Scientist: The surface this binder covers is a mostly helical patch of rubrerythrin, where hydrophobic side chains and glycines lie among several lysines. The binder is a 78-residue minibinder.

The target sequence is MTDNEMKAFIGFQQGELDAVEMYKKLAQLTKSDKLREAFLDAAKDEGRHAAILYKFTGTQLTPDSKLANIIEKAYKVAPKRILLQGVALGEQFGGNGYRPYIADYPELESIMFDEYKHRDIMRKLSKEK

The starting binder is MSSEDKKASIIKIALAALAASRSGILSIDEVLEYLRRIAEENGEAAEALRRILDRKPKSSDELADALDEELDRLEEEQ

Predicted structure:
């Protein structure tokens, strides 16, 4: 593993930990049982992804609540549809970030596909009443 | 500009900052260019984006702080 790869994976690990906090916040905020289940399922996936990345980095990180706090404020001023579309876009950026590393690190492929799965779920939910 | 247009612009900004913070994929410069494109595509929503971009954030944390302040301002205007 190169120094540049290690730096990137530490960034990915932080991103996964922060996503856990984001999805937990979204689950707290929604009144929909369907959305709450989807957010908690996504949070579990992101936690597992962080554990996979920790195996590569050996680096102990602390979740950053800035993302979750911004989501909470955005929840007050935005339609659900717009918010979920933004979450889906973030998941797409996440998946795209893993793609260059899959050939050398095939363990990350399941993470990349989970990011795209979350994108598709959030996009579908954004279109529901 | 309508309050829905301002909210839409700020929400996209907040979510772009979330993407930048989470993934580490894009440099702060790449994120700011993305936000600049969003501002151009949304017309009158550009006022809020211009204020954020004019602060010239140098990190995802600085961008998040700018977004946090703009969300507070929009809530107060409601």
């Amino acid at each position: 593993m190169t120094d540049n790869e290690m730096k990137a994976f530490i960034g990915f690990q932080q991103g996964e930990l922060d996503a856990v906090e984001m999805y937990k916040k979204l689950a707290q905020l929604t009144k929909s049982d369907k959305l709450r289940e989807a957010f908690l399922d996504a949070a579990k996936d992101e936690g597992r992804h962080a554990a996979i990345l920790y195996k590569f980095t050996g680096t102990q990180l602390t979740p950053d609540s800035k993302l979750a706090n911004i989501i909470e404020k955005a929840y007050k001023v935005a339609p659900k549809r717009i918010l979920l579309q933004g979450v889906a876009l973030g998941e797409q950026f996440g998946g795209n970030g893993y793609r260059p590393y899959i050939a050398d690190y095939p363990e990350l492929e399941s993470i990349m596909f989970d990011e795209y799965k979350h994108r598709d779920i959030m996009r579908k939910l954004s279109k529901e009443k | 500009m309508s309050s829905e247009d301002k909210k839409a612009s700020i929400i996209k900004i907040a979510l772009a900052a979330l993407a930048a913070s989470r993934s580490g994929i894009l440099s702060i410069d790449e994120v700011l260019e993305y936000l600049r494109r969003i501002a151009e595509e949304n017309g009158e929503a550009a006022e809020a984006l211009r204020r954020i971009l004019d602060r010239k954030p140098k990190s995802s944390d600085e961008l998040a702080d700018a977004l946090d302040e703009e969300l507070d301002r929009l809530e107060e205007e409601q």

Colleague: Every structure and binding effect here is computed rather than measured. Each variant is compared with the current lead, initially the starting binder.

Scientist: In the binder's first helix, Ile11 only grazes target Val77. What does I11Y do?

Colleague: Computed binding goes down sharply, and no reliable bound arrangement emerges. Tyrosine's long ring may need more room than this spot offers.

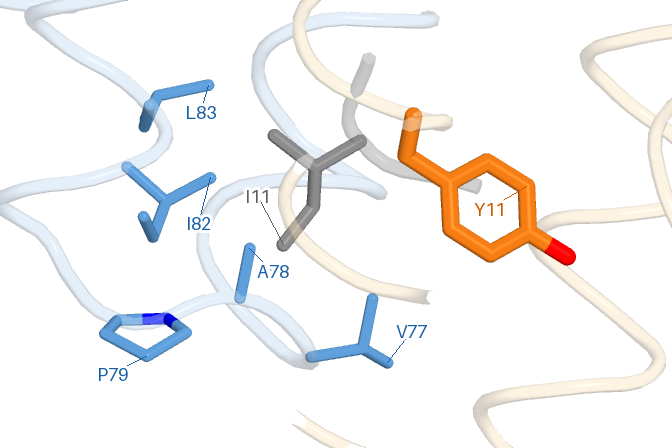
I11Y near target Val77, Ala78 and Ile82, with the old side chain gray, the new one orange and target residues blue. Only one of the repeated predictions is pictured each time, with dashes for its possible hydrogen bonds; the discussion ignores those that don't recur across predictions.

Scientist: Arg22, further along that helix, has no lasting contact with the target. How about R22H?

Colleague: That takes computed binding down. Histidine finds no stable partner either, and the binder sits differently. The local contacts don't explain the loss.

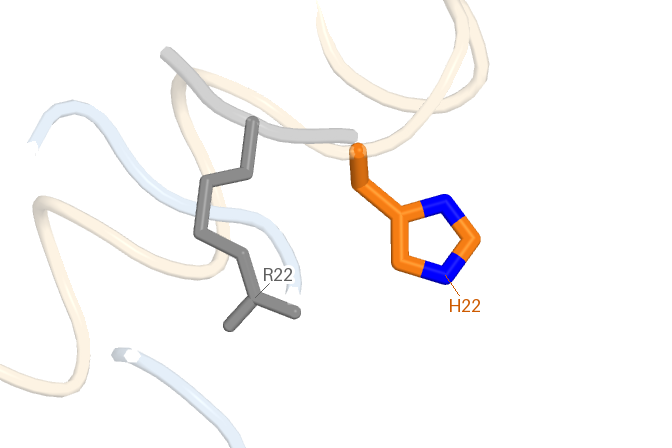
R22H, with the old binder laid onto the new pose and no target residue near enough to draw.

Scientist: Leu71, in the binder's fourth helix, rests against target Lys73 and Ala74. What happens with L71W?

Colleague: Computed binding falls a long way, leaving no dependable model of the complex. Leucine probably fits closely against this target helix, where a bulky tryptophan could hold the surfaces apart.

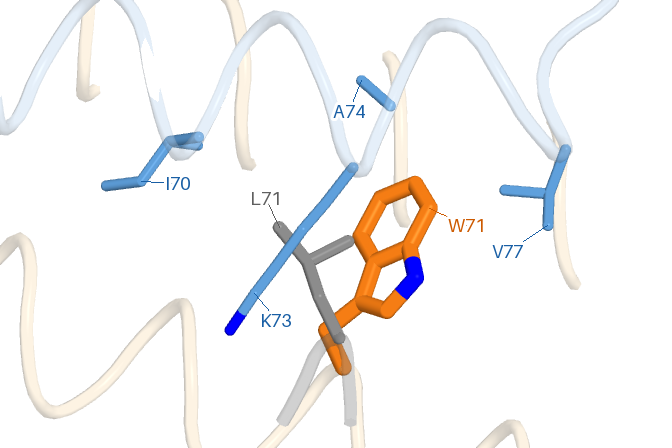
L71W with target Ile70, Lys73, Ala74 and Val77.

Scientist: Next door, binder Asp72 forms a salt bridge with target Lys73. And D72N?

Colleague: Computed binding stays about level, so the mutation is not kept. Asparagine hydrogen-bonds to the same lysine, which suggests that a neutral polar partner can stand in for the charge.

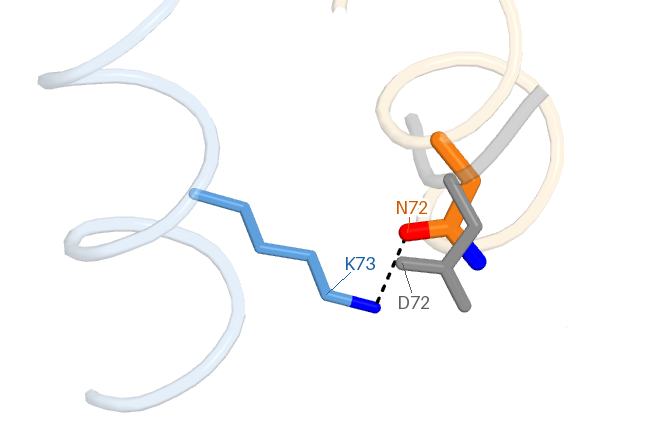
D72N beside target Lys73.

Scientist: Tyr34, in the binder's second helix, lies against target Phe93. What comes of Y34V?

Colleague: A steep drop in computed binding, with the binder's placement now uncertain. Valine is probably too short to reach the phenylalanine and cannot supply the broad face of an aromatic ring.

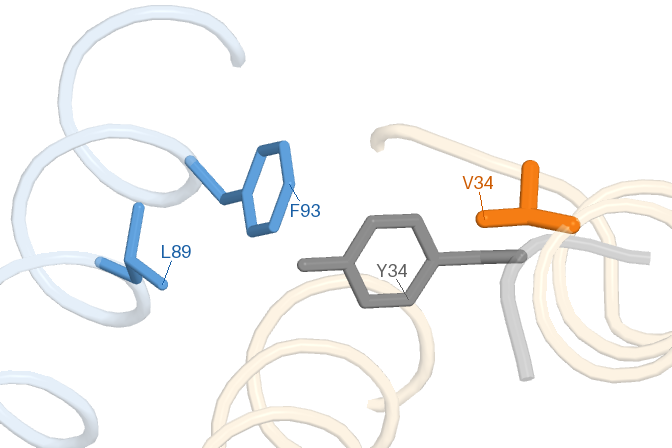
Y34V with target Leu89 and Phe93.

Scientist: Back in the first helix, binder Leu18 brushes target Leu67 and Ile70. How does L18I fare?

Colleague: Computed binding goes far down, and the complex takes no convincing shape. Isoleucine is the same size as leucine but branches closer to the backbone, so shape or helix preference may matter despite the light contact.

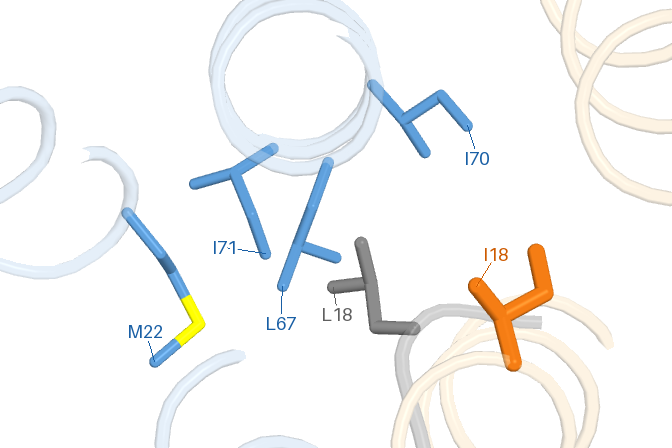
L18I among target Met22, Leu67, Ile70 and Ile71.

Scientist: Ile38, in the binder's second helix, makes no consistent target contact. What about I38S?

Colleague: Computed binding goes up, and this variant becomes the current lead. Serine doesn't engage the target either, but contacts appear elsewhere. Binder Arg22 and Asp61 form salt bridges with target Asp18 and Lys66, respectively, and the backbones of binder Ser23 and target Phe12 share a hydrogen bond. Perhaps the smaller side chain lets the binder's helices settle differently.

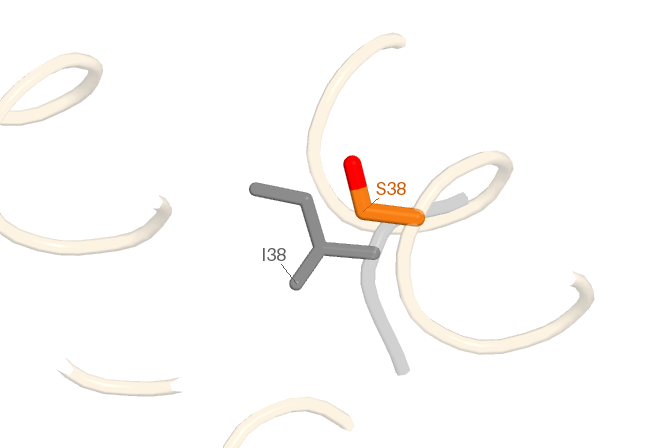
I38S, with no target residue near enough to draw.

Scientist: With Ser38 in place, take binder Leu67, which meets target Ile70 from the fourth helix. What does L67F do?

Colleague: It sends computed binding down sharply. Phenylalanine still meets Ile70, but binder Asp5 loses a salt bridge to target Arg81, and binder Gln78 leaves target Val77. The larger ring may tilt the binder enough to loosen both ends of its chain.

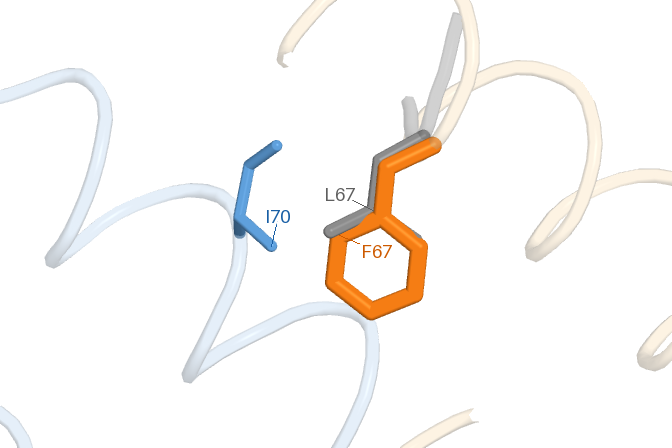
L67F beside target Ile70.

Scientist: Its binder neighbor Asp68 leans on target Lys73 and forms a salt bridge with it. And D68E?

Colleague: Computed binding rises, so the current lead now carries I38S and D68E. Glutamate keeps both interactions and also reaches target Ile70. Binder Leu74 gains contact with target Val77, although binder Asp61 loses its bridge to target Lys66. The extra methylene probably adds packing while preserving the charge.

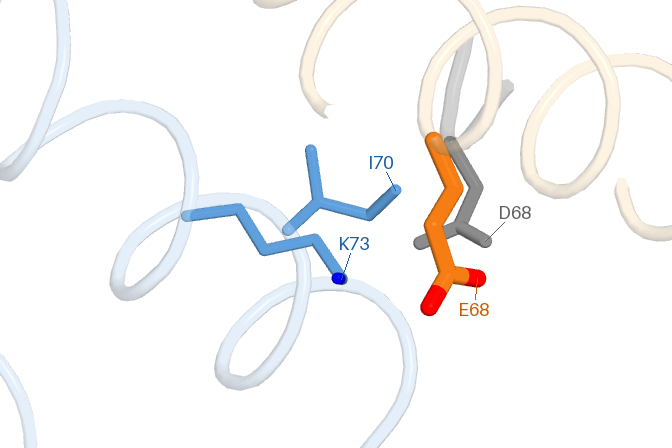
D68E with target Ile70 and Lys73.

Scientist: Lys12, in the binder's first helix, lies against target Gln85 and Gly86. What follows from K12D?

Colleague: Computed binding goes up, and K12D joins the current lead. Aspartate touches target Ile82 and Gly86 and hydrogen-bonds to the Gly86 backbone. Glycine leaves its backbone accessible, which plausibly suits a short polar side chain.

Elsewhere, binder Ala8 meets target Ala78, and binder Gln78 hydrogen-bonds to the backbone of target Val77. Binder Leu18 loses contact with target Ile70, while the like charges of binder Asp61 and target Asp64 separate, possibly easing a repulsion.

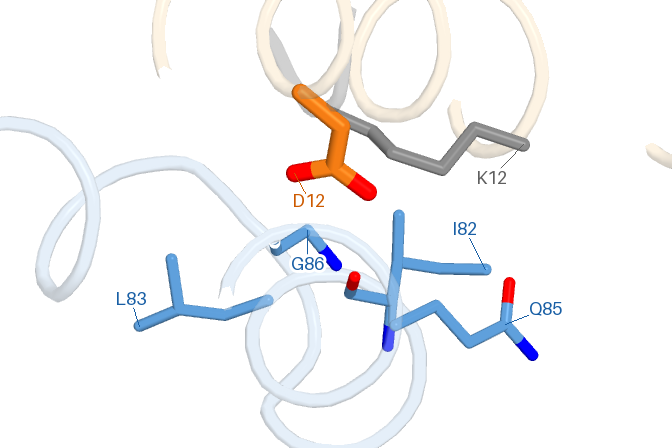
K12D with target Ile82, Leu83, Gln85 and Gly86.

Scientist: In this lead, binder Ile11 has no persistent target contact. How does I11V turn out?

Colleague: Computed binding drops heavily. Valine touches target Ala78, and other contacts form with target Pro79 and Lys76, but binder Asp12 loses its hold on target Gly86, and the hydrogen bond to target Val77 goes too. Since both tyrosine and valine fare badly, isoleucine may be the size that positions this helix.

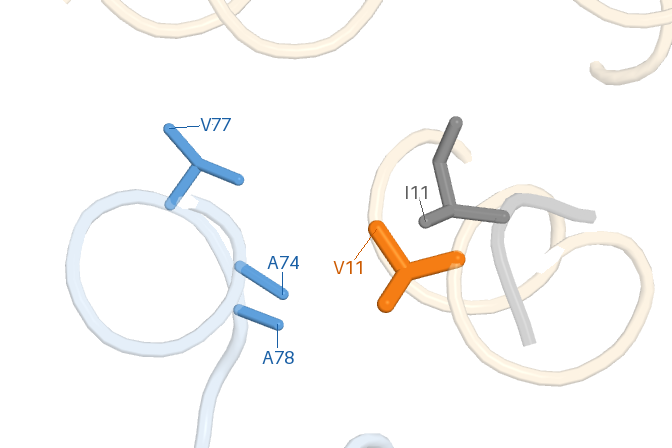
I11V near target Ala74, Val77 and Ala78.

Scientist: Binder Glu68 now rests on target Ile70 and Lys73. What about E68F?

Colleague: Down goes computed binding, by a wide margin. The ring keeps only Lys73. Binder Glu75 gains a salt bridge to that lysine, but the Gly86 hydrogen bond is lost, as is the packing of binder Ala8 and Ala64 against the target. A flexible acid seems to suit this lysine-flanked spot better than a rigid ring.

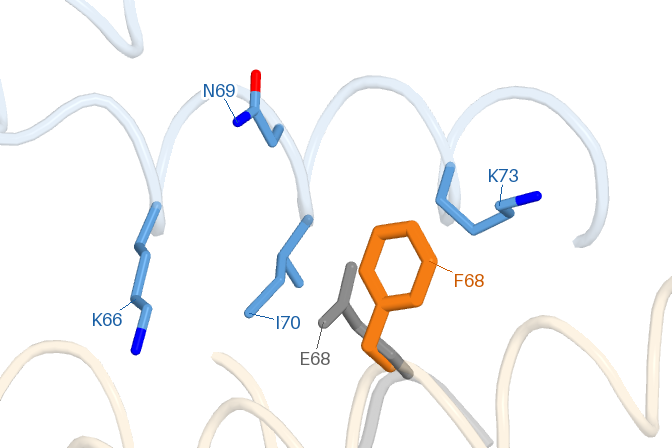
E68F with target Lys66, Asn69, Ile70 and Lys73.

Scientist: Binder Asp12 touches target Ile82 and Gly86, with that backbone hydrogen bond. What does D12Y give?

Colleague: Lower computed binding. Tyrosine hydrogen-bonds to the backbone of target Ala74 instead, and spreads over Ala74, Ala78, Ile82, Leu83 and Gly86. Binder Leu15 and Asp72 add packing, while the hydrogen bond to target Val77 disappears. The broader contact apparently doesn't make up for the arrangement that aspartate supports.

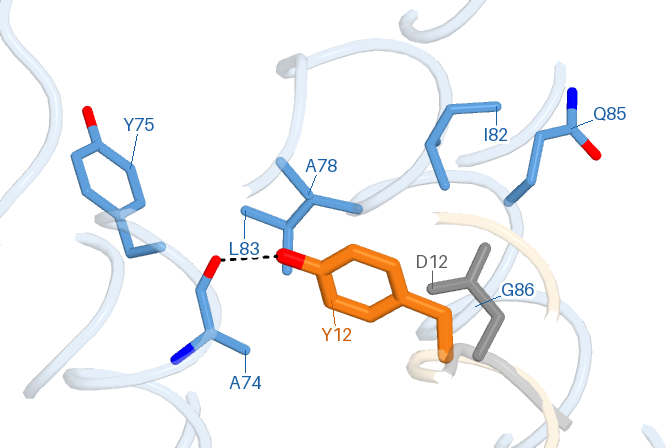
D12Y among target Ala74, Ala78, Ile82, Leu83 and Gly86.

Scientist: One turn earlier, binder Ala8 sits against target Ala78 and Ile82. And A8P?

Colleague: Computed binding goes down steeply. Proline retains only Ile82, though binder Asp12 picks up target Gln85. Proline lacks the amide hydrogen used in helical hydrogen bonding, so it may distort the first helix.

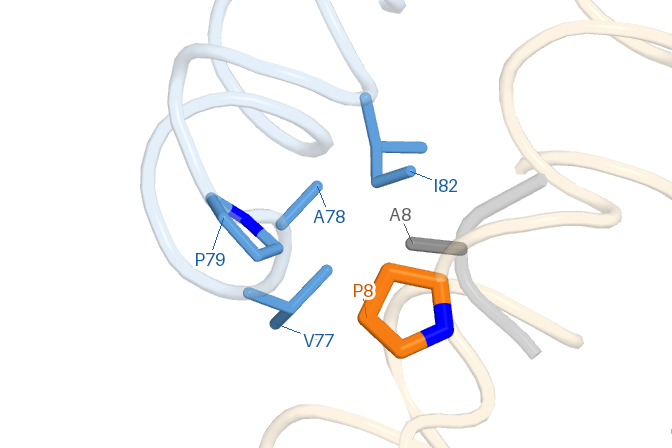
A8P with target Val77, Ala78, Pro79 and Ile82.

Scientist: Gln78, at the binder's tail, touches target Val77 and hydrogen-bonds to its backbone. What happens with Q78W?

Colleague: There is a large fall in computed binding. Tryptophan still touches the valine but makes no hydrogen bond, which suggests that glutamine's amide helps secure the tail.

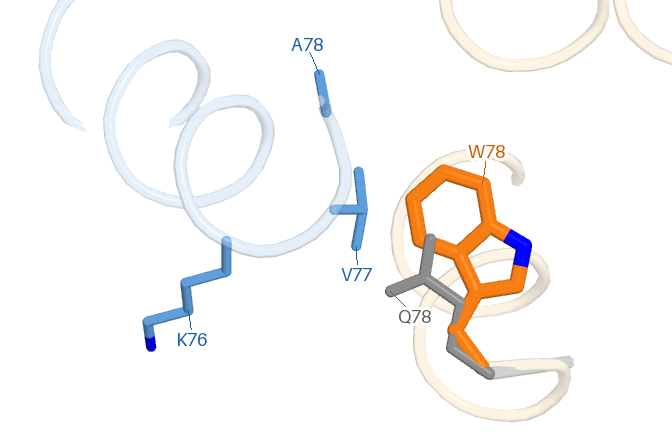
Q78W beside target Lys76, Val77 and Ala78.

Scientist: Ala20, in the binder's first helix, contacts target Phe93. How about A20R?

Colleague: Computed binding goes far down. Arginine forms salt bridges with target Glu91 and Glu115, hydrogen-bonds to the Gly90 backbone, and lies along Phe93 and Gly94. Yet despite some gains elsewhere, the hydrogen bonds to target Gly86 and Val77 both vanish. Accommodating the long side chain probably pulls the binder off those anchors.

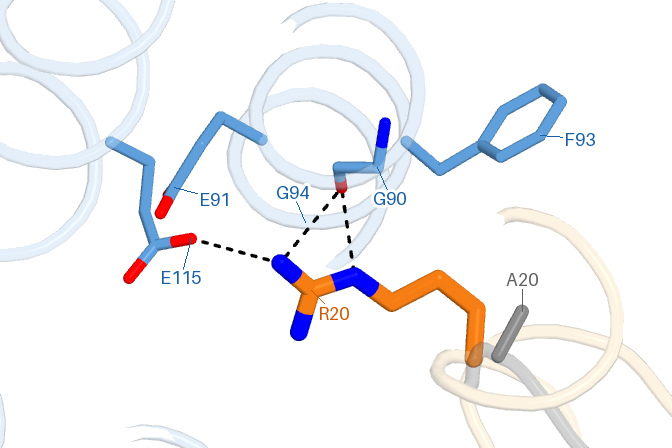
A20R with target Gly90, Glu91, Phe93, Gly94 and Glu115.

Scientist: Leu26, in a binder loop, also rests on target Phe93. What does L26G do?

Colleague: It brings computed binding down a great deal. Glycine holds no contact, and the binder shifts. Some contacts form, including binder Tyr34 with target Leu89, but the first helix loses contacts with target Arg81, Ala78 and Ile82. Removing leucine likely both uncovers part of Phe93 and loosens the loop.

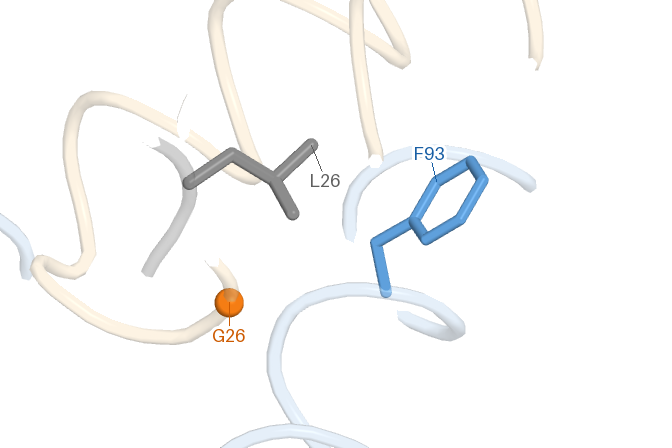
L26G beside target Phe93.

Scientist: Which design comes out best overall?

Colleague: The one carrying I38S, D68E and K12D, whose computed binding is far above the start's and whose interface is predicted with confidence.

Its sequence is MSSEDKKASIIDIALAALAASRSGILSIDEVLEYLRRSAEENGEAAEALRRILDRKPKSSDELADALEEELDRLEEEQ

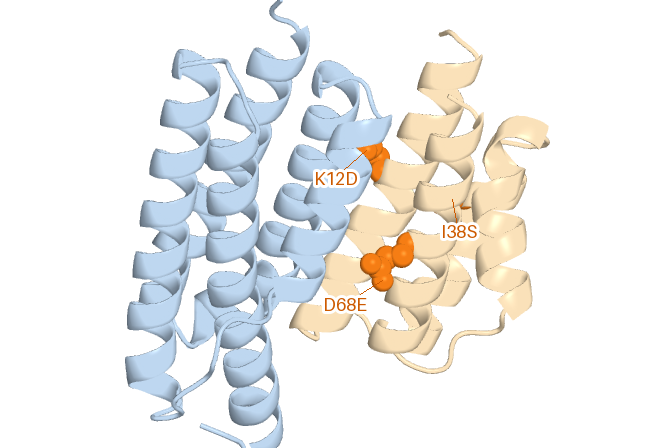
The final complex, with the target pale blue, the binder pale orange and the side chains changed by K12D, I38S and D68E as orange spheres.

Scientist: So what does this target want from a binder?

Colleague: The predictions favor close hydrophobic packing in two areas. Binder Ala16, Ala20, Leu26 and Tyr34 gather around target Phe93, while binder leucines 15, 67, 71 and 74 cover the target helix from Ile70 to Val77.

They also favor well-placed polar groups: a short aspartate at binder position 12 for the target's Gly86 backbone, and glutamine at 78 for its Val77 backbone. Near target Lys73, glutamate is preferred at 68, while aspartate or asparagine serves at 72. Binder Asp5 and Asp65 pair with target Arg81 and Lys66, though no variant tests them. Away from direct contact, serine is favored over isoleucine at 38.

The predictions argue against aromatic rings at binder positions 11, 12, 67, 68, 71 and 78, proline at 8, arginine at 20, and trimming Leu26 or Tyr34. Even conservative mutations of Ile11 and Leu18 are costly. Against this surface, new contacts tend not to raise computed binding when they come at the expense of the backbone hydrogen bonds.